# Variants of a minibinder against the Apilactobacillus head decoration protein

The target was the head decoration protein from Apilactobacillus.

Target sequence: MQFRDILSPDDAILVKEDQAVAFTVAVDDPSAQADTDGNKFIEAGTWLTASTDVLLGDRKQVMTPTTDASKAQGVLLHRANVNNGQVDGALVVAGVINRAMIETATKAKYYSDDQVHNLVKSLPKITVIDR

Starting minibinder sequence: GFELFFKDGRTIEYEGDDIDVYVLPNSLFFKFADRYFLFDVDNPDEVLREITEEEFNELLKEWEAQ

All structures and changes in binding described here were predicted by computation, not measured.

## Phenylalanine 39 to methionine

Changing phenylalanine 39 to methionine merited a look, because it impaired predicted binding. In the binder's fifth strand, Phe39 lay against target Val21, Ala94 and Gly95. Methionine kept Val21 and Ala94 but exchanged Gly95 for Lys125. A flexible chain probably covered this patch less well than a flat ring. The starting design remained the template, the best design so far and the basis for the next candidate.

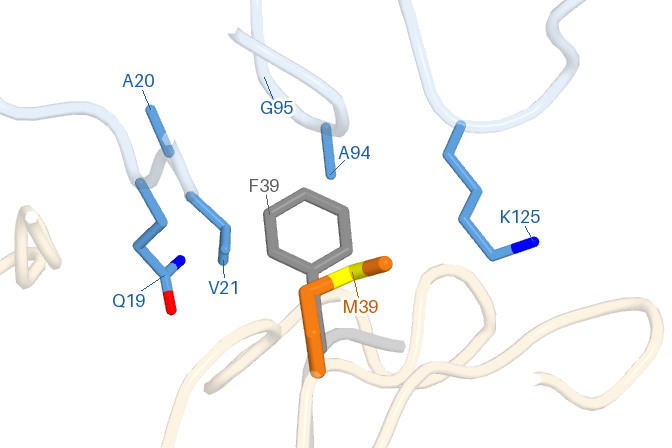
Phenylalanine 39 to methionine, with the old side chain gray, the new one orange, and target residues, including Val21, Ala94, Gly95 and Lys125, blue. Throughout, dashed lines are the polar contacts of just the one model drawn; the text counts only contacts that most of the models share.

## Leucine 24 to isoleucine

The prediction was that changing leucine 24 to isoleucine weakened binding. The backbone of Leu24, in the third strand, hydrogen-bonded to target Lys125, whereas isoleucine only grazed that residue. Branching at the beta carbon may have disfavored the backbone geometry needed for the bond. Leucine stayed.

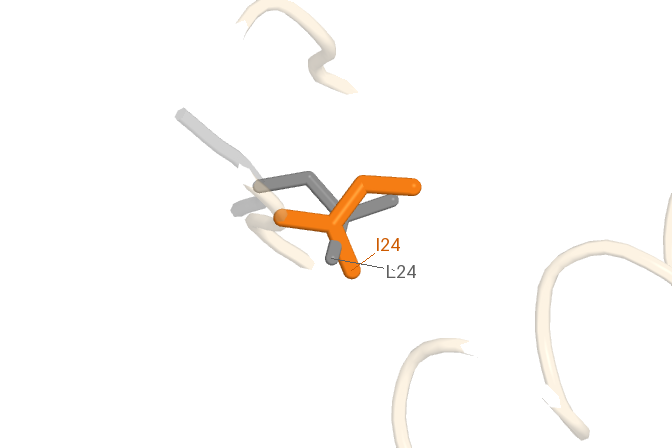
Leucine 24 to isoleucine, with no target residue near enough to draw.

## Glycine 1 to threonine

Upon changing glycine 1 to threonine, the modelled complex formed less readily. Threonine preserved the main-chain hydrogen bond between the binder's first residue and target Thr24, and added further hydrogen bonding and packing there. These contacts did not explain the setback, and the template kept glycine.

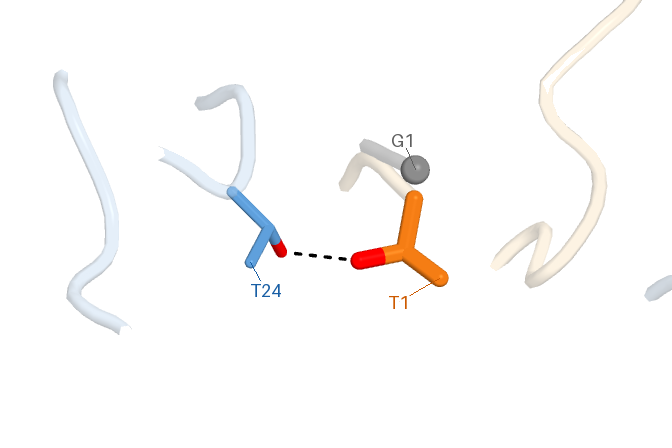
Glycine 1 to threonine, beside target Thr24.

## Valine 47 to alanine

With valine 47 changed to alanine, the binder was predicted to hold the target more avidly. Either residue hydrogen-bonded to target Gln19 through its backbone, but with alanine in this loop, binder Phe39 also touched Gln19 and the backbone of binder Pro44 bonded to it. Removing a beta-branched side chain may have let the loop settle around the glutamine. This candidate became the template.

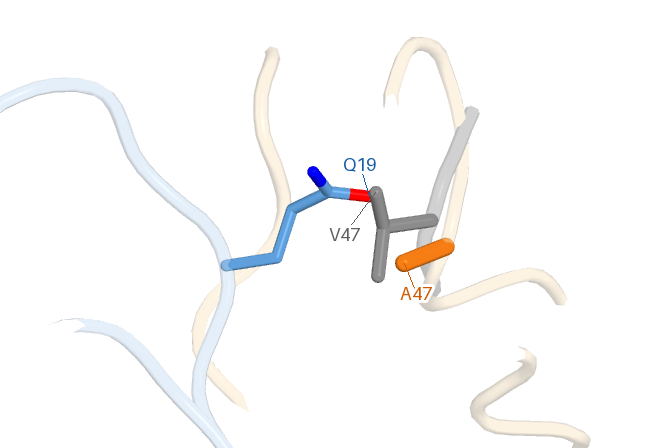
Valine 47 to alanine, beside target Gln19.

## Leucine 28 to tryptophan

Changing leucine 28 to tryptophan deserved attention, because it severely impaired predicted binding. Leu28, in the fourth strand, rested against target Val21 and Lys125. Tryptophan kept Lys125 but left Val21 for Leu55, Val93 and Ala94. Binder Leu24, Phe30 and Phe39 also lost their respective contacts with target Lys125, Val21 and Gln19, suggesting that the bulky indole displaced its neighbors. The change was dropped.

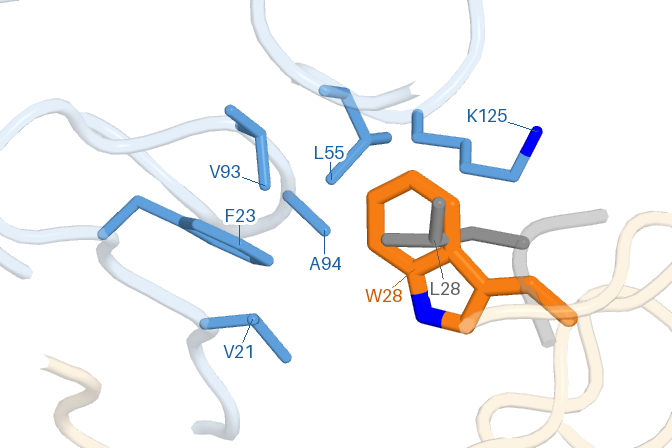
Leucine 28 to tryptophan, among target Val21, Leu55, Val93, Ala94 and Lys125.

## Aspartate 17 to leucine

The computed estimate was that changing aspartate 17 to leucine left binding unchanged. In the template, this loop aspartate only brushed target Arg59 and Lys60. Leucine leaned against Lys60, while binder Pro44 lost its bond to target Gln19. Gain and loss may have cancelled, and the template stood.

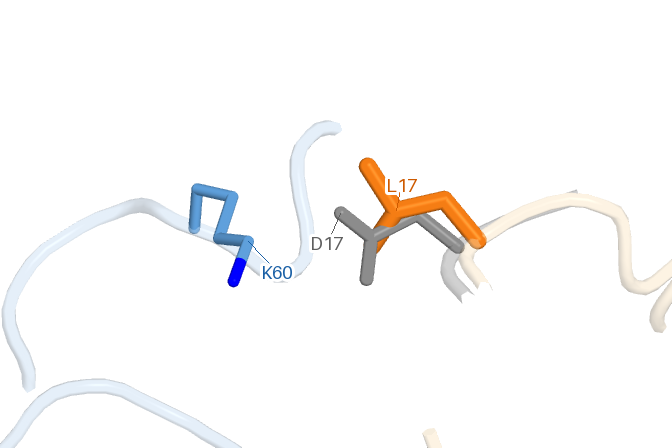
Aspartate 17 to leucine, beside target Lys60.

## Phenylalanine 2 to alanine

Upon changing phenylalanine 2 to alanine, the complex was predicted to form far more readily. Alanine still touched target Phe23 from the first strand, and the gains appeared in the second. There, binder Thr11 formed a main-chain hydrogen bond with target Ile6, binder Glu13 met the same residue, and binder Tyr14 reached target Gln2. Binder Leu28 lost contact with target Val21.

The large ring had plausibly kept the target's N-terminal segment from lying along the second strand. Alanine 2 joined alanine 47 in the template.

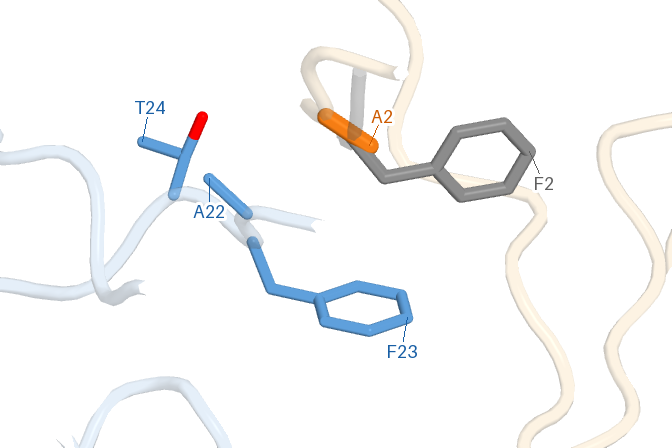
Phenylalanine 2 to alanine, near target Ala22, Phe23 and Thr24.

## Phenylalanine 32 to isoleucine

With phenylalanine 32 changed to isoleucine, the binder was expected to bind more avidly. Phe32, in the fourth strand, touched target Phe3 and Phe23, while isoleucine retained only Phe3. However, binder Ile12 now also met Phe3, binder Val23 reached target Leu55, and binder Asp17 formed a salt bridge with target Lys60. Binder Glu15 lost its salt bridge to target Arg4, and binder Leu48 its packing against target Gln19.

A smaller hydrophobic side chain may have allowed a closer fit around target Phe3. The change was carried forward.

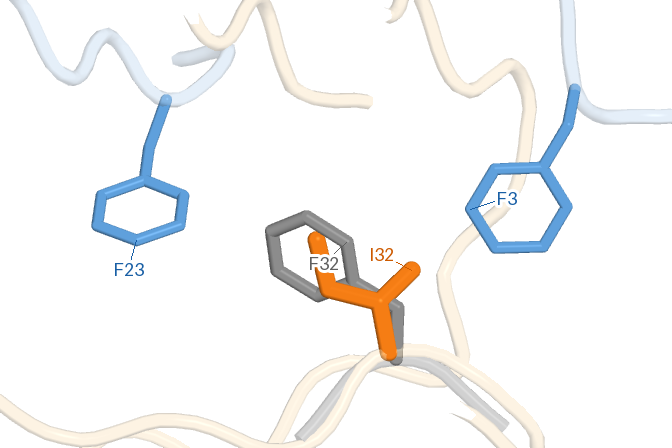
Phenylalanine 32 to isoleucine, near target Phe3 and Phe23.

## Glycine 1 to serine

Changing glycine 1 to serine was of interest, because it did not move predicted binding. Both residues hydrogen-bonded to target Thr24 through the binder's backbone, so the added hydroxyl apparently contributed little. Glycine was retained.

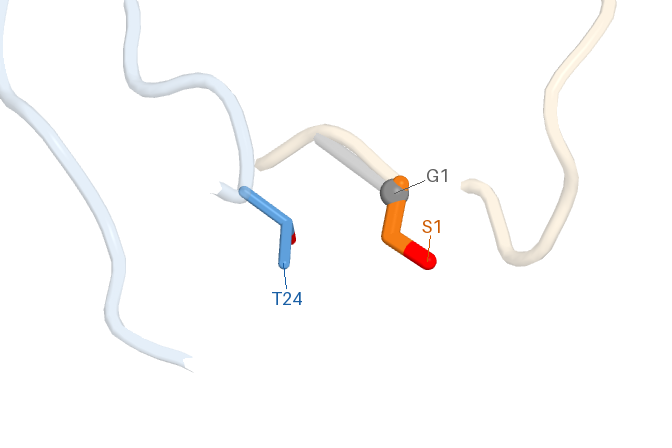
Glycine 1 to serine, beside target Thr24.

## Glycine 9 to histidine

The prediction was that changing glycine 9 to histidine greatly weakened binding. Gly9, in the second strand, scarcely reached target Glu17. Histidine lay against target Lys16 and bonded to its backbone, but binder Glu3, Phe5 and Lys7 lost their respective interactions with target His78, Pro9 and Asp18. Glycine may have permitted a tight backbone geometry that positioned the first strand, and it stayed in the template.

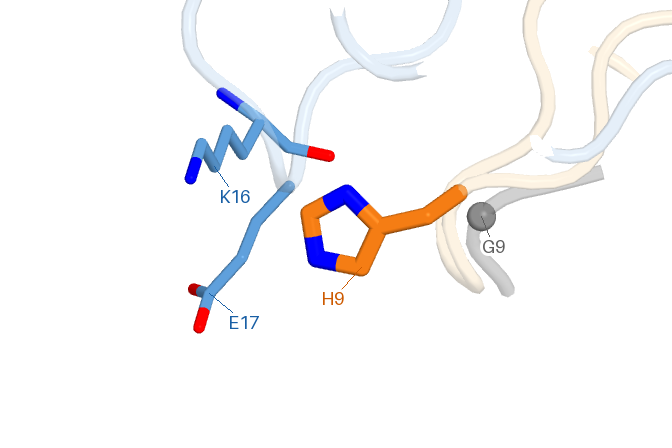
Glycine 9 to histidine, near target Lys16 and Glu17.

## Leucine 4 to lysine

Upon changing leucine 4 to lysine, the modelled complex formed far less readily. Leu4 sat against target Val21, whereas lysine found no stable partner and the binder shifted position. Binder Glu3 lost its hydrogen bonds to target Ala22 and His78, and binder Ile12 instead paired with the backbone of target Ala20 and Ala22. The cost of burying a charge probably dislodged the first strand. The candidate was set aside.

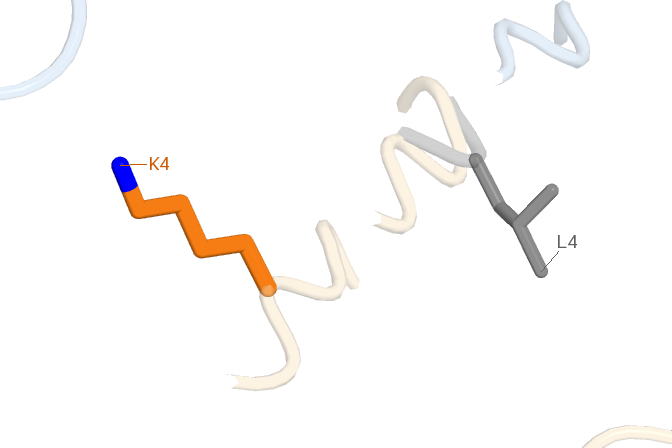
Leucine 4 to lysine, with the old binder overlaid on the new pose and no target residue near enough to draw.

## Glutamate 46 to aspartate

With glutamate 46 changed to aspartate, the binder was expected to bind just as before. Both acidic residues only skimmed target Gln19 from their loop, so side-chain length probably mattered little. Binder Val23 lost contact with target Leu55 at no evident cost. The template was unchanged.

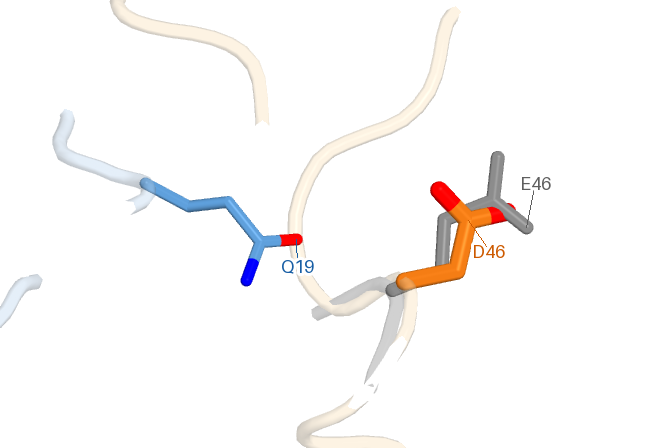
Glutamate 46 to aspartate, beside target Gln19.

## Phenylalanine 39 to alanine

Changing phenylalanine 39 to alanine was instructive, because it impaired predicted binding. Where the ring had covered target Val21, Ala94 and Gly95, alanine hardly reached Val21. Binder Ala47 and Leu48 gained packing against target Gln19, but Leu48 lost its hydrogen bond there, and binder Lys7 its salt bridge to target Asp18. Together with the methionine result, this suggested a need for a broad hydrophobic face. Phenylalanine stayed.

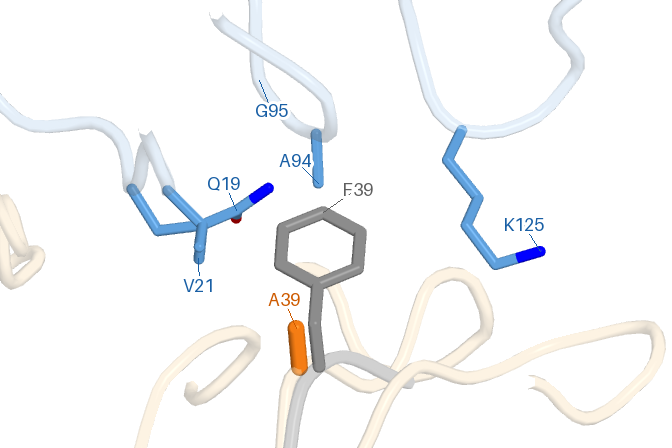
Phenylalanine 39 to alanine, near target Gln19, Val21, Ala94 and Gly95.

## Arginine 10 to valine

The computed estimate was that changing arginine 10 to valine left binding unaltered. Neither residue made lasting contact with the target from the second strand, which probably explained the tolerance. Binder Leu28 regained target Val21, while binder Lys7 lost its pairing with target Asp18. The change was not adopted.

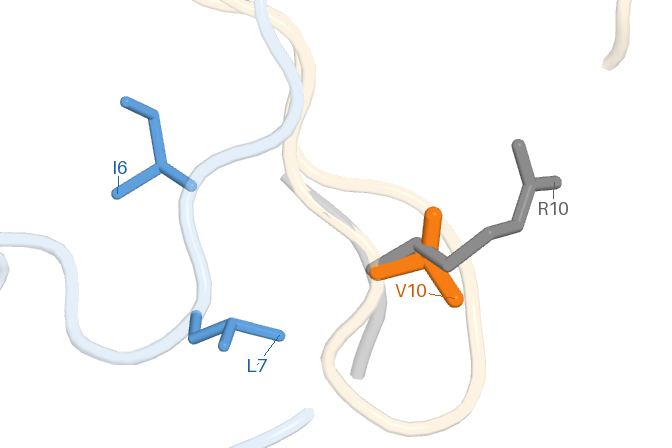
Arginine 10 to valine, near target Ile6 and Leu7.

## Glutamate 13 to glutamine

Upon changing glutamate 13 to glutamine, the complex was predicted to form about as readily. This second-strand position kept its main-chain bond with target Arg4 and its contact with target Ile6, while a hydrogen bond replaced the salt bridge to Arg4. The charge therefore seemed dispensable as long as a polar partner remained. The template kept glutamate.

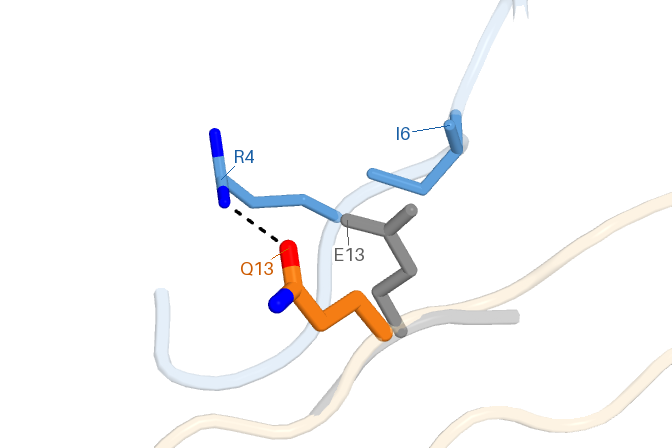
Glutamate 13 to glutamine, near target Arg4 and Ile6.

## Alanine 47 to leucine

With alanine 47 changed to leucine, the binder was expected to hold the target much as before. Leucine kept the backbone bond to target Gln19 and added side-chain contact, although binder Pro44 lost its own bond there. Since a larger residue was tolerated, valine's drawback was more likely its beta branching than its size. Alanine remained.

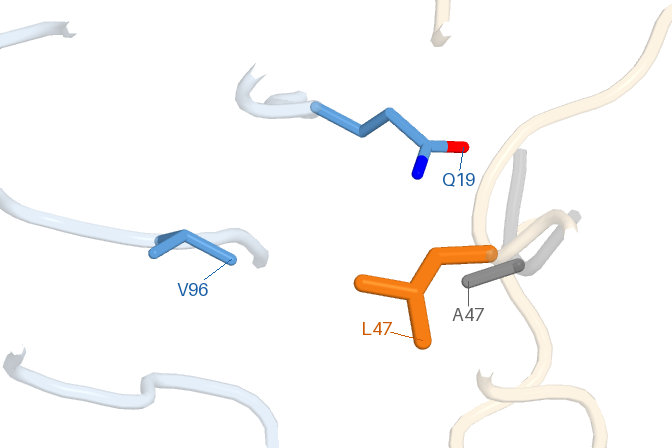
Alanine 47 to leucine, near target Gln19 and Val96.

## Leucine 24 to aspartate

Changing leucine 24 to aspartate was worth examining, because it did not shift predicted binding. Unlike isoleucine, aspartate preserved the backbone hydrogen bond to target Lys125, and the backbones of binder Pro25 and Ser27 also engaged that lysine. Main-chain geometry thus appeared to matter more here than hydrophobicity. The template stood.

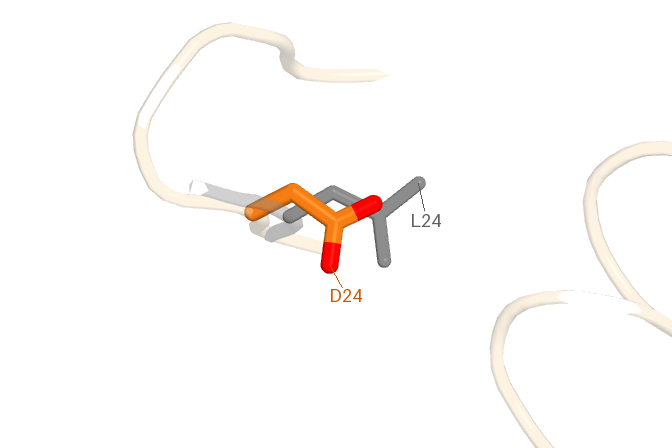
Leucine 24 to aspartate, with no target residue near enough to draw.

## Glutamate 15 to lysine

The prediction was that changing glutamate 15 to lysine left binding unchanged. This loop position bonded to target Gln2 from backbone to backbone, which probably made it indifferent to charge reversal. Glutamate was kept.

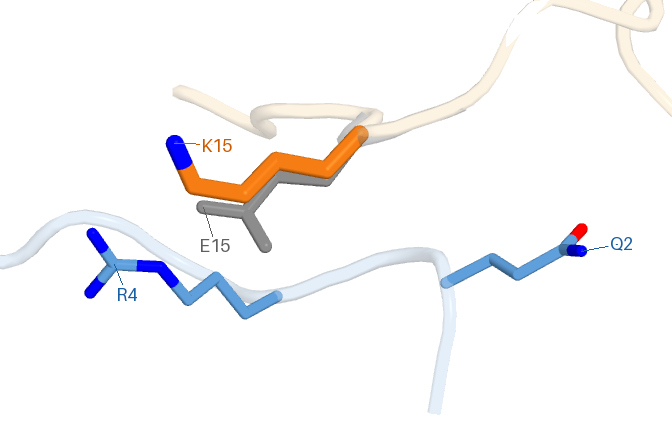
Glutamate 15 to lysine, near target Gln2 and Arg4.

## Proline 25 to aspartate

Upon changing proline 25 to aspartate, the modelled complex formed about as readily. Proline had only glanced against target Lys125, and aspartate made no persistent contact. The backbone bond to Lys125 passed from binder Leu24 to Asn26, suggesting that the loop could compensate. The change was not carried forward.

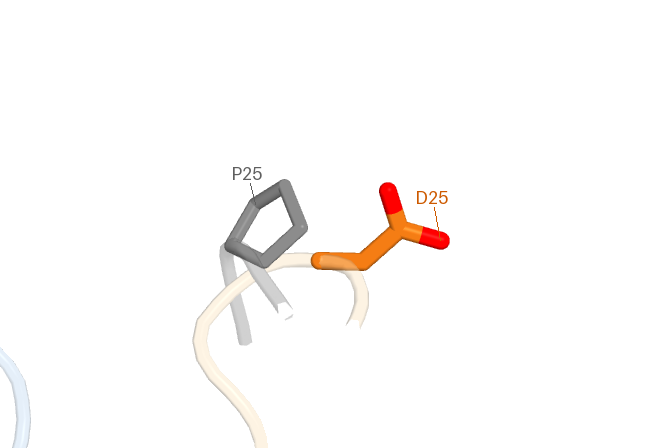
Proline 25 to aspartate, with no target residue near enough to draw.

## The resulting design and the target's preferences

The best design combined valine 47 to alanine, phenylalanine 2 to alanine and phenylalanine 32 to isoleucine. It was predicted to bind far better than the start, and its interface was modelled with confidence.

Final sequence: GAELFFKDGRTIEYEGDDIDVYVLPNSLFFKIADRYFLFDVDNPDEALREITEEEFNELLKEWEAQ

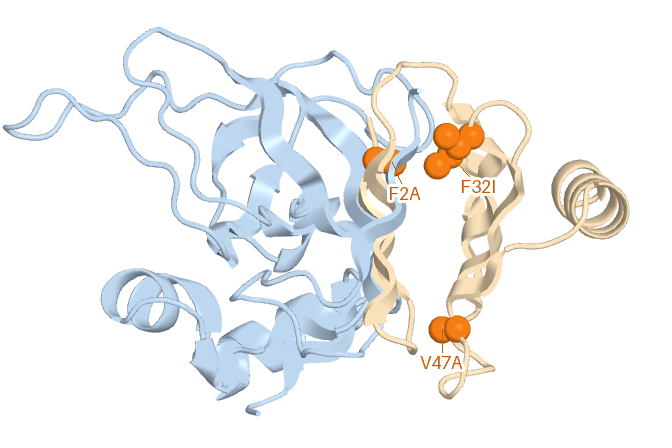
The final complex, with the target pale blue, the binder pale orange, and side chains that differ from the start as orange spheres.

The predictions favored a binder that paired its backbone with two stretches of the target. Binder Gly1, Glu3 and Phe5 bonded to target Thr24, Ala22 and Ala20, while binder Thr11, Glu13 and Glu15 bonded to target Ile6, Arg4 and Gln2. Hydrophobic side chains supported this pairing, notably binder Leu4 and the ring of Phe39 against target Val21.

Larger side chains were not always preferred. The models favored alanine over phenylalanine at binder position 2, isoleucine over phenylalanine at 32, leucine over tryptophan at 28, and glycine over histidine at 9. Positions 1, 24 and 47 acted mainly through their backbones and fared better without beta branching, while positions 10, 13, 15, 17, 25 and 46 tolerated the substitutions tried. The predictions argued against a charge at position 4, loss of the ring at 39, and bulk at 2, 9 or 28.